# Mutational analysis of a nanobody designed against a DUF309 protein

The target is a bacterial DUF309 domain-containing protein: MSAPVPTTDPGFPAQWLELAEGICERFYEEFPDHDERYGERGRAYCAHDNAYLVAWLVDALGLAGHASFARNVSWLRGLLEARNFPMEAFRRNLTLVGDAVTRVRPDDAETIARLVAAAGES

The starting nanobody, numbered sequentially along its chain, is: EVQLQASGGGFVQPGGSLRLSCAASGYNLSNFPIGWFRQAPGKEREFVSAIMNIGGVTTYYADSVKGRFTISRDNSKNTVYLQMNSLRAEDTATYYCAPAFGFFSGYDADDYDYWGQGTQVTVSS

Co-folded model of the target and the binder:
Amino acid sequence: MSAPVPTTDPGFPAQWLELAEGICERFYEEFPDHDERYGERGRAYCAHDNAYLVAWLVDALGLAGHASFARNVSWLRGLLEARNFPMEAFRRNLTLVGDAVTRVRPDDAETIARLVAAAGES
Amino acid sequence: EVQLQASGGGFVQPGGSLRLSCAASGYNLSNFPIGWFRQAPGKEREFVSAIMNIGGVTTYYADSVKGRFTISRDNSKNTVYLQMNSLRAEDTATYYCAPAFGFFSGYDADDYDYWGQGTQVTVSS
């Protein structure tokens, strides 16, 4: 493969990038074999991808509406599934996203749990 | 499965212009990072450009195309564009659009659903 897509996006709020980095630290603690499978590139993109997942969940709590998270995740899941990304790891990553957003949006905890559960189910 | 479709390729003389389009039927691209990649015969696939939409619009370009190519997004048409100006023979390649997500950094290059068939750009006099 040629050079990867850049992983830096200065348009993200710093708080969302910090949440994404924390999600990735926990993800790799739970799935350490992903270092071997996807290498350093996989780690670099983990924070990138999770910043999008955080943003999608936050947007769903606001103007984009609750259904938007499941729609975006469904497309991403289909893409990853076709490429044999481990779906159990993906579903666990979604839970980590929900936990992270809940820490900064505790009043939305029940709604977040519902959105994450719906997105994780087919 | 969702498949991104690249189109708009063709034959053009050096110095000419083309605009490529990337669309997905039934899916809203406004929330997804989209990248353009190209592969010339006998060469590895390489990054060309990307557009990132979370938090604002951020664009990236490979050094070889900066100042000549412009990536853009038209939400009313659910389409990402690559405007290619000042084309050179070395820009001859098949061009692909794809999601710019990195979880699957070890993807297989022959994954048809990910890359699709692309669109051919040929720059020759």

Structures and binding outcomes alike come from computational prediction, not measurement.

## 1. Phenylalanine 32 to aspartate

Mutating phenylalanine 32 to aspartate in the binder's CDR1 is predicted to be strongly deleterious relative to the starting design, which remains the baseline. The original ring rests against target Trp56, Asn72 and Trp75, whereas the candidate has no reliably modelled binding orientation. A short, charged side chain probably cannot replace the nonpolar surface presented to these tryptophans.

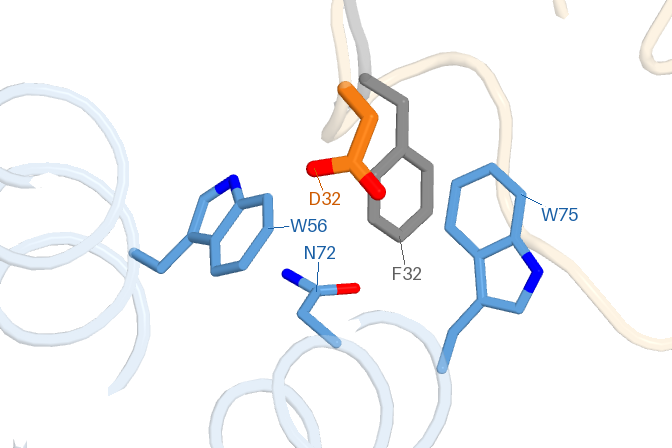
Phenylalanine 32 (gray) to aspartate (orange), superimposed on the baseline pose, with target Trp56, Asn72 and Trp75 in blue. The close-ups each come from a single predicted structure, whose polar contacts are dashed; the discussion ignores those that don't recur across predictions.

## 2. Phenylalanine 103 to lysine

Predicted affinity is lower after mutation of phenylalanine 103 to lysine in CDR3, and the candidate is set aside. Binder Phe103 lies against target Asp49 and Phe85 and hydrogen bonds to Asp49 through its backbone. Lysine only grazes target Gly42, Tyr45 and Asp49. Despite the nearby carboxylate, no salt bridge appears that might compensate for the lost packing and hydrogen bond.

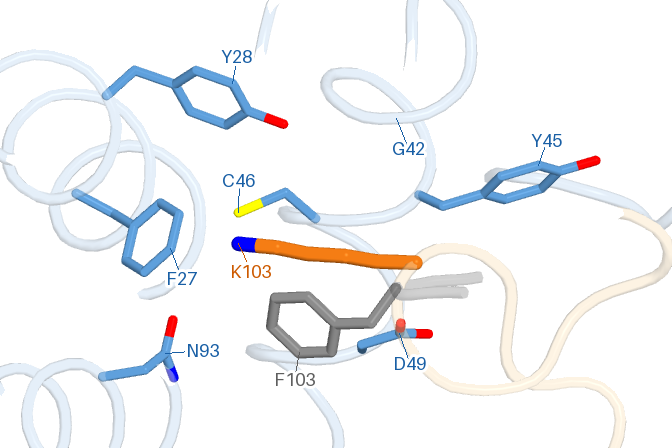
Phenylalanine 103 to lysine, with target residues including Gly42, Tyr45 and Asp49.

## 3. Tyrosine 107 to phenylalanine

The candidate that changes tyrosine 107 to phenylalanine in CDR3 underperforms markedly in silico and is dropped. Binder Tyr107 makes only marginal contact with target Arg83, yet removing its hydroxyl leaves the nanobody's placement uncertain. The contacts do not explain so large an effect.

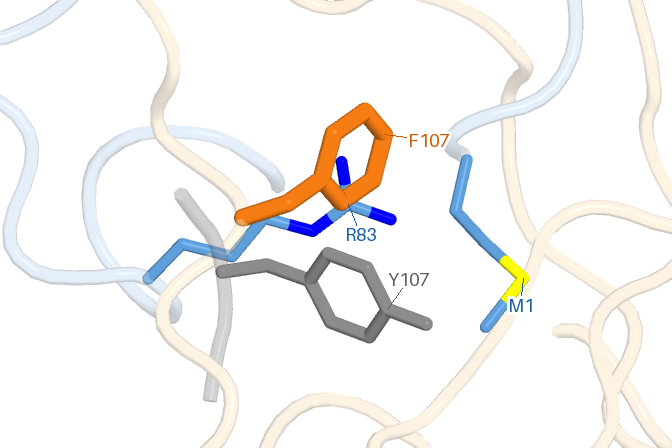
Tyrosine 107 to phenylalanine, with target Met1 and Arg83.

## 4. Methionine 52 to leucine

In CDR2, methionine 52 to leucine is predicted to be harmful, so methionine stays. Binder Met52 sits against target Asp9 and His48, and the mutant complex cannot be modelled with confidence. The two side chains are similar in size, which suggests that the flexible, unbranched methionine fits this polar surface more easily.

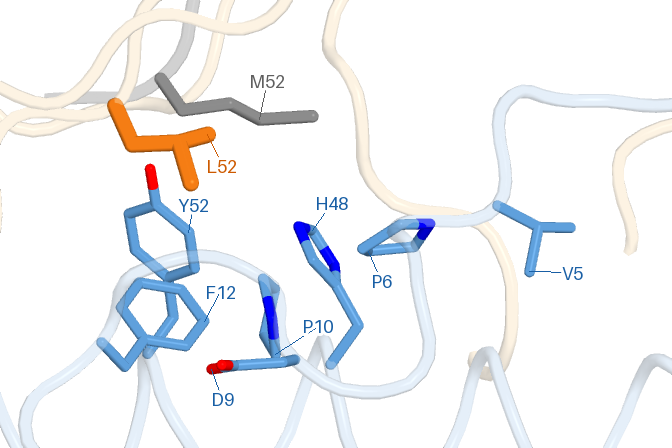
Methionine 52 to leucine, with target residues including Pro6, Asp9 and His48.

## 5. Phenylalanine 101 to glycine

Changing phenylalanine 101 to glycine in CDR3 sharply lowers predicted affinity, and the baseline stands. Binder Phe101 nestles among target Asp49, Tyr52, Trp56 and Leu76; without it, no dependable arrangement emerges. Glycine presumably leaves this largely aromatic and aliphatic site empty, and it may also loosen the loop.

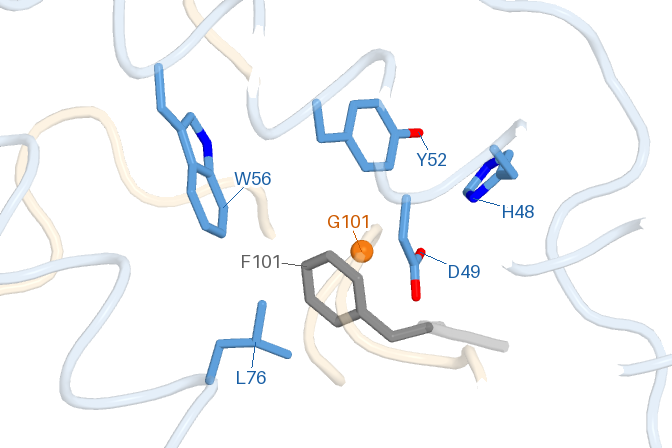
Phenylalanine 101 to glycine, with target His48, Asp49, Tyr52, Trp56 and Leu76.

## 6. Tyrosine 107 to leucine

Tyrosine 107 to leucine in CDR3 is predicted to be very harmful and is not kept. The candidate's position on the target is poorly defined. Leucine removes both the ring and the hydroxyl, but the tyrosine's glancing contact with target Arg83 again offers little explanation.

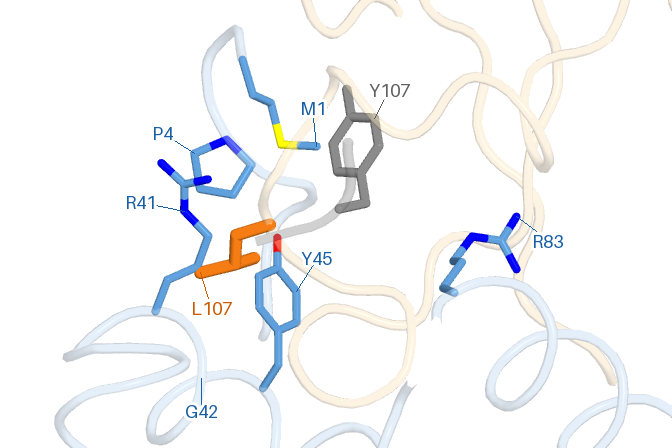
Tyrosine 107 to leucine, overlaid on the baseline pose, with target residues including Met1, Tyr45 and Arg83.

## 7. Phenylalanine 101 to tyrosine

With the CDR3 mutation phenylalanine 101 to tyrosine, predicted affinity is much lower, and phenylalanine is retained. Its packing against target Asp49, Tyr52, Trp56 and Leu76 gives way to an uncertain complex. The added hydroxyl may crowd the site or be costly to bury. Together with the glycine result, this implies a close fit around the unsubstituted ring.

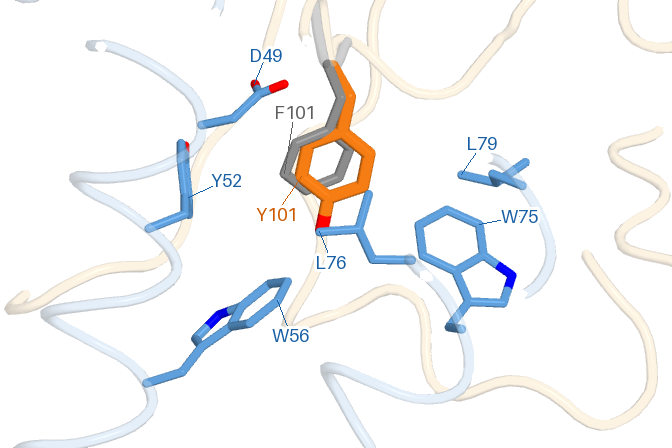
Phenylalanine 101 to tyrosine, with target residues including Tyr52, Trp56, Leu76 and Leu79.

## 8. Tyrosine 27 to leucine

Mutating tyrosine 27 to leucine in CDR1 is predicted to be beneficial, and this candidate becomes the baseline. Both side chains lean on target Trp75, so this contact does not require an aromatic partner. Elsewhere, binder Tyr107 gains packing against target Val5. The improvement could reflect a better fit of leucine against the indole ring, the added CDR3 contact, or both.

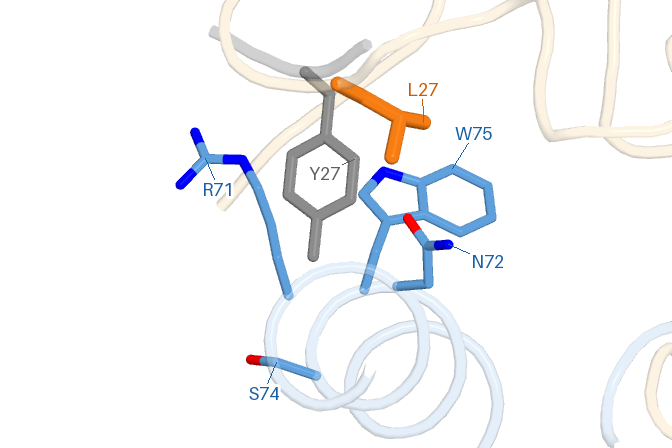
Tyrosine 27 to leucine, with target Arg71, Asn72, Ser74 and Trp75.

## 9. Tyrosine 107 to isoleucine

Against the Leu27 baseline, tyrosine 107 to isoleucine underperforms by a wide margin in silico and is discarded. Binder Tyr107 now lies against target Met1, Val5 and Tyr45, while the isoleucine candidate has no well-defined placement. A shorter, β-branched side chain may be unable to span the same surface in this loop conformation.

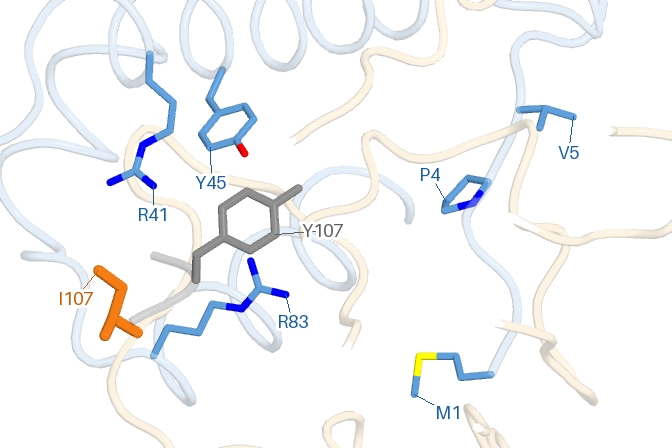
Tyrosine 107 to isoleucine, with target residues including Met1, Val5 and Tyr45.

## 10. Tyrosine 107 to leucine on the Leu27 baseline

Tyrosine 107 to leucine, now in the presence of binder Leu27, is predicted to be strongly deleterious and is not adopted. No trustworthy interface replaces the tyrosine's contacts with target Met1, Val5 and Tyr45. Because leucine also fares poorly, β-branching alone is unlikely to account for the isoleucine result.

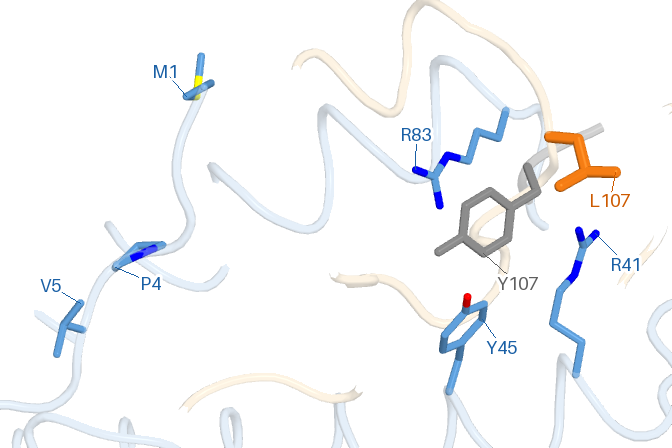
Tyrosine 107 to leucine, with target residues including Met1, Val5, Arg41 and Tyr45.

## 11. Phenylalanine 103 to isoleucine

Converting phenylalanine 103 to isoleucine in CDR3 gives far lower predicted affinity, leaving the baseline unchanged. Here binder Phe103 contacts target Phe27, Tyr45, Cys46 and Asp49 and keeps its backbone hydrogen bond to Asp49. The mutant cannot be positioned reliably. Since neither lysine nor isoleucine substitutes, the site appears to favor a broad, flat ring, and hydrophobicity alone seems insufficient.

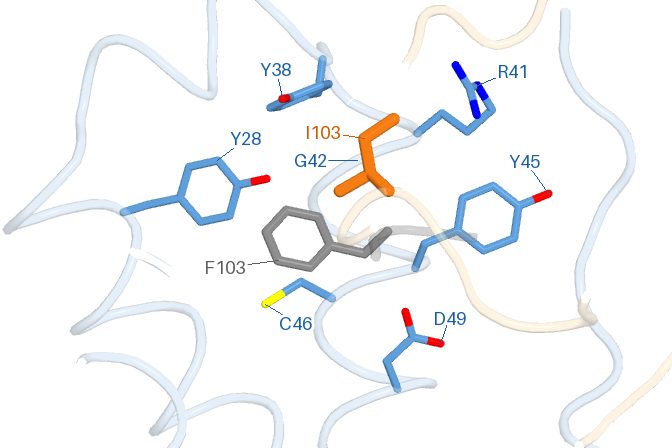
Phenylalanine 103 to isoleucine, with target residues including Tyr28, Tyr45, Cys46 and Asp49.

## 12. Alanine 100 to phenylalanine

The candidate with alanine 100 to phenylalanine in CDR3 outperforms the baseline in silico and replaces it. Alanine scarcely reaches target Val5, His48 and Asp49, whereas the new ring engages target Ala3, Pro4, Pro6 and Tyr45. It probably fills unused space between the target's N-terminal segment and the helix bearing Tyr45, where proline rings offer good partners for an aromatic face.

The surrounding interface also adjusts. Binder Ile54 gains contact with target Pro13, and framework Tyr60 meets target Pro4 and hydrogen bonds to Asp9. Binder Phe37, Phe47 and Met52 lose their respective contacts with target Val5, Pro6 and Asp9.

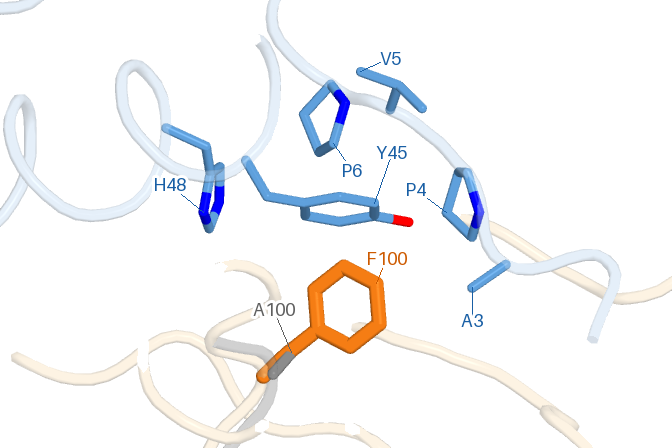
Alanine 100 to phenylalanine, with target residues including Ala3, Pro4, Pro6 and Tyr45.

## 13. Glycine 106 to alanine

Glycine 106 to alanine in CDR3 is predicted to be neutral, and the baseline keeps glycine. Either residue merely brushes target Arg83. The loop seems to accommodate a methyl group here without gaining a useful contact.

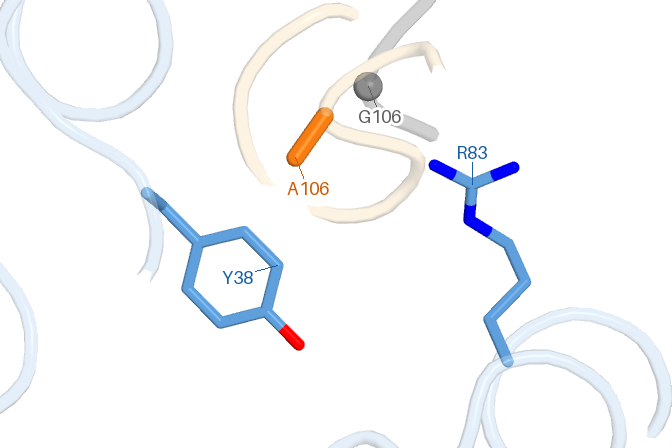
Glycine 106 to alanine, with target Tyr38 and Arg83.

## 14. Leucine 27 to tyrosine and leucine 29 to isoleucine

Combining leucine 27 to tyrosine with leucine 29 to isoleucine in CDR1 leaves predicted affinity about the same, and neither mutation is carried forward. Binder position 27 stays against target Trp75, and Ile29 joins it there, although Leu29 has no consistent target contact. This addition might offset the return to the less favorable tyrosine, but the two effects are not separated.

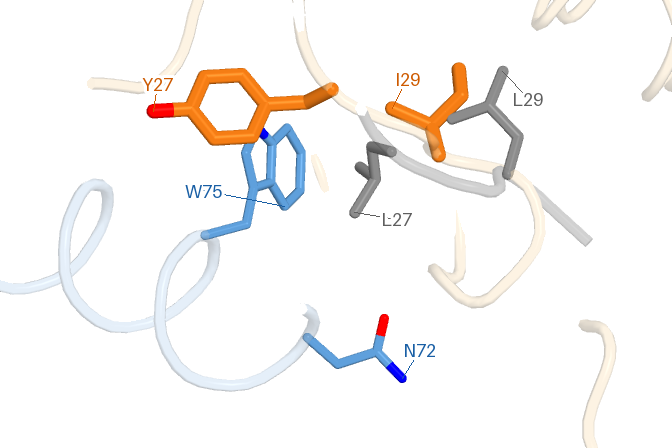
Leucine 27 to tyrosine and leucine 29 to isoleucine, with target Asn72 and Trp75.

## 15. Proline 33 to lysine

In CDR1, proline 33 to lysine is predicted to be highly harmful and is rejected. Proline rests on target His48 and Tyr52; lysine instead forms a salt bridge with target Asp9 and a hydrogen bond to the backbone of target Pro6. Binder Met52 shifts from target Pro6 to Asp9 and Phe12, and binder Phe101 gains contact with target Trp75. Meanwhile, binder Asn53 loses its backbone hydrogen bond to target Tyr52, and binder Ile54 leaves target Trp16. The new polar interactions apparently do not repay the disturbed packing.

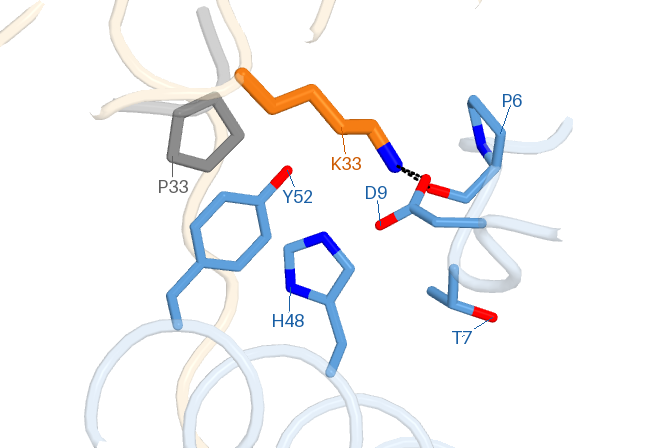
Proline 33 to lysine, with target Pro6, Thr7, Asp9, His48 and Tyr52.

## 16. Proline 33 to isoleucine

The binder mutation proline 33 to isoleucine underperforms severely in silico, so proline remains. Although isoleucine is nonpolar, it yields no convincing complex in place of the one in which proline meets target His48 and Tyr52. Both substitutions point to a need for proline's compact shape or its restraint of the backbone.

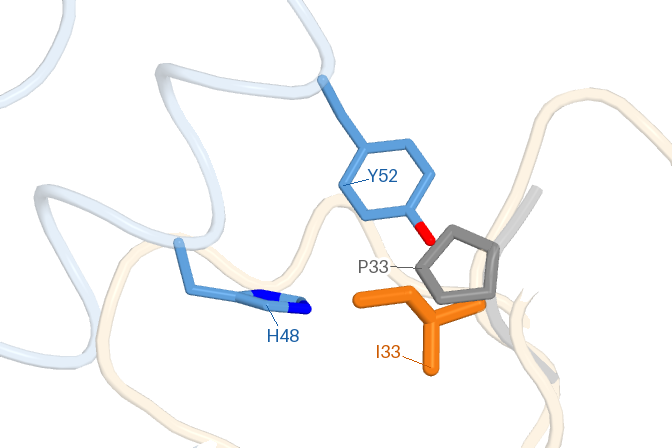
Proline 33 to isoleucine, superimposed on the baseline pose, with target His48 and Tyr52.

## 17. Serine 105 to leucine and tyrosine 107 to proline

Together, serine 105 to leucine and tyrosine 107 to proline in CDR3 are predicted to be helpful, and both enter the baseline. Binder position 105 exchanges a backbone hydrogen bond to target Arg83 for hydrophobic contact with target Leu79 and Leu80. At binder position 107, the tyrosine's packing against target Met1 and Ala3 is replaced by that of proline against Arg41, Gly42 and Tyr45. Binder Asp108 also gains a salt bridge with target Arg41.

Proline may support a loop conformation that phenylalanine, leucine and isoleucine do not. However, those substitutions belong to earlier baselines, and neither new mutation is examined alone, so the gain can be assigned only to the pair.

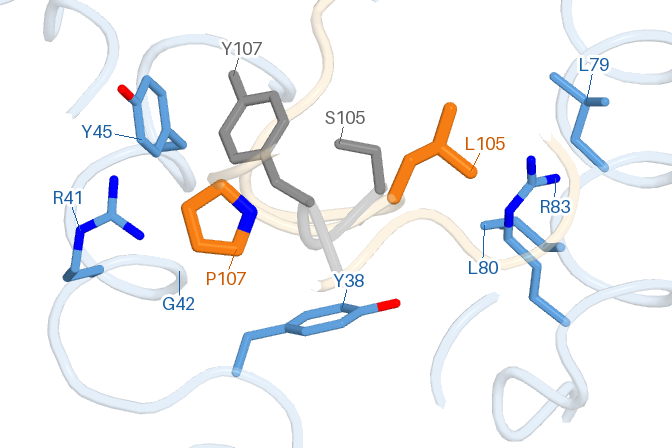
Serine 105 to leucine and tyrosine 107 to proline, with the previous binder overlaid on the new pose and target residues including Arg41, Tyr45, Leu79 and Leu80.

## 18. Asparagine 31 to glutamine and phenylalanine 101 to asparagine

Pairing asparagine 31 to glutamine in CDR1 with phenylalanine 101 to asparagine in CDR3 makes predicted affinity much lower, and both are discarded. Binder Gln31 preserves the backbone hydrogen bond to target Trp56 and adds a hydrogen bond to Asn72. Binder Asn101 contacts target Trp56 and Trp75 but gives up the ring's packing with Asp49, Tyr52 and Leu76.

Elsewhere, binder Phe47 gains target Val5 and Pro6, and binder Met52 regains target Asp9, while binder Leu4, Asn53 and Ile54 lose interactions with target Trp75, Tyr52 and Ala51, respectively. Loss of Phe101 is a plausible cause given the single mutations at that position, though Gln31 may contribute.

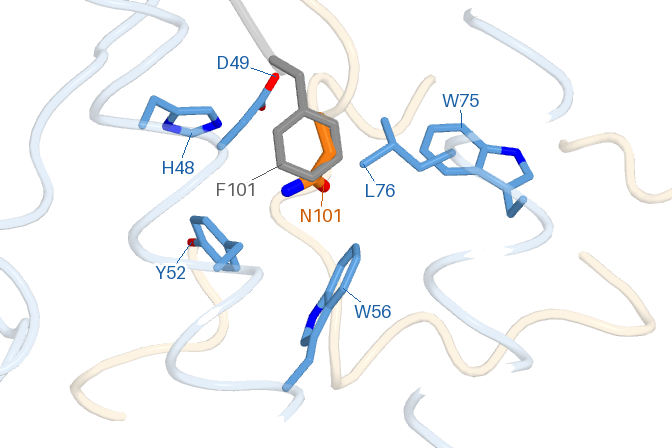
Phenylalanine 101 to asparagine, with target residues including Tyr52, Trp56, Trp75 and Leu76.

## The final design and the target's preferences

The best design overall is candidate 17: EVQLQASGGGFVQPGGSLRLSCAASGLNLSNFPIGWFRQAPGKEREFVSAIMNIGGVTTYYADSVKGRFTISRDNSKNTVYLQMNSLRAEDTATYYCAPFFGFFLGPDADDYDYWGQGTQVTVSS

It carries tyrosine 27 to leucine, alanine 100 to phenylalanine, serine 105 to leucine and tyrosine 107 to proline. It far outperforms the starting nanobody in silico, and its interface is modelled with confidence.

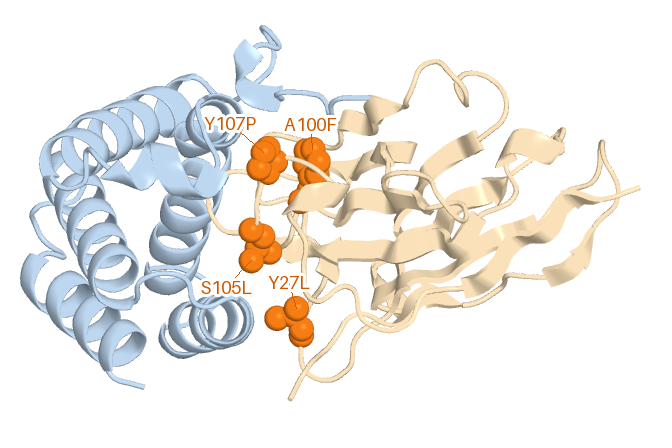
The final complex, with the target in pale blue, the binder in pale orange and side chains that differ from the start as orange spheres.

The predictions favor an aromatic CDR3 centered on target Asp49, which hydrogen bonds to the backbone of binder Gly102, Phe103 and Phe104. Phenylalanine is preferred over the alternatives examined at binder positions 100, 101 and 103. The first reaches the target's N-terminal segment, the second sits among target Tyr52, Trp56 and Leu76, and the third meets a patch that includes target Phe27, Tyr28 and Tyr45. Binder Phe104, never mutated, occupies a site rich in leucine and phenylalanine. Further along the loop, Leu105 and Pro107 are favored as a pair, with binder Asp108 opposite target Arg41.

Around this core, the models favor nonpolar cover for target Trp75, notably from binder Leu27 and Phe32, along with a compact proline at binder position 33 and a flexible methionine at 52. They disfavor charged replacements at binder positions 32, 33 and 103, removing or hydroxylating the ring at 101, and isoleucine at 33 or 103. They also disfavor exchanging binder Tyr107 alone for phenylalanine, leucine or isoleucine. Overall, predicted affinity benefits from hydrophobic contact added around the aromatic core while that core stays intact.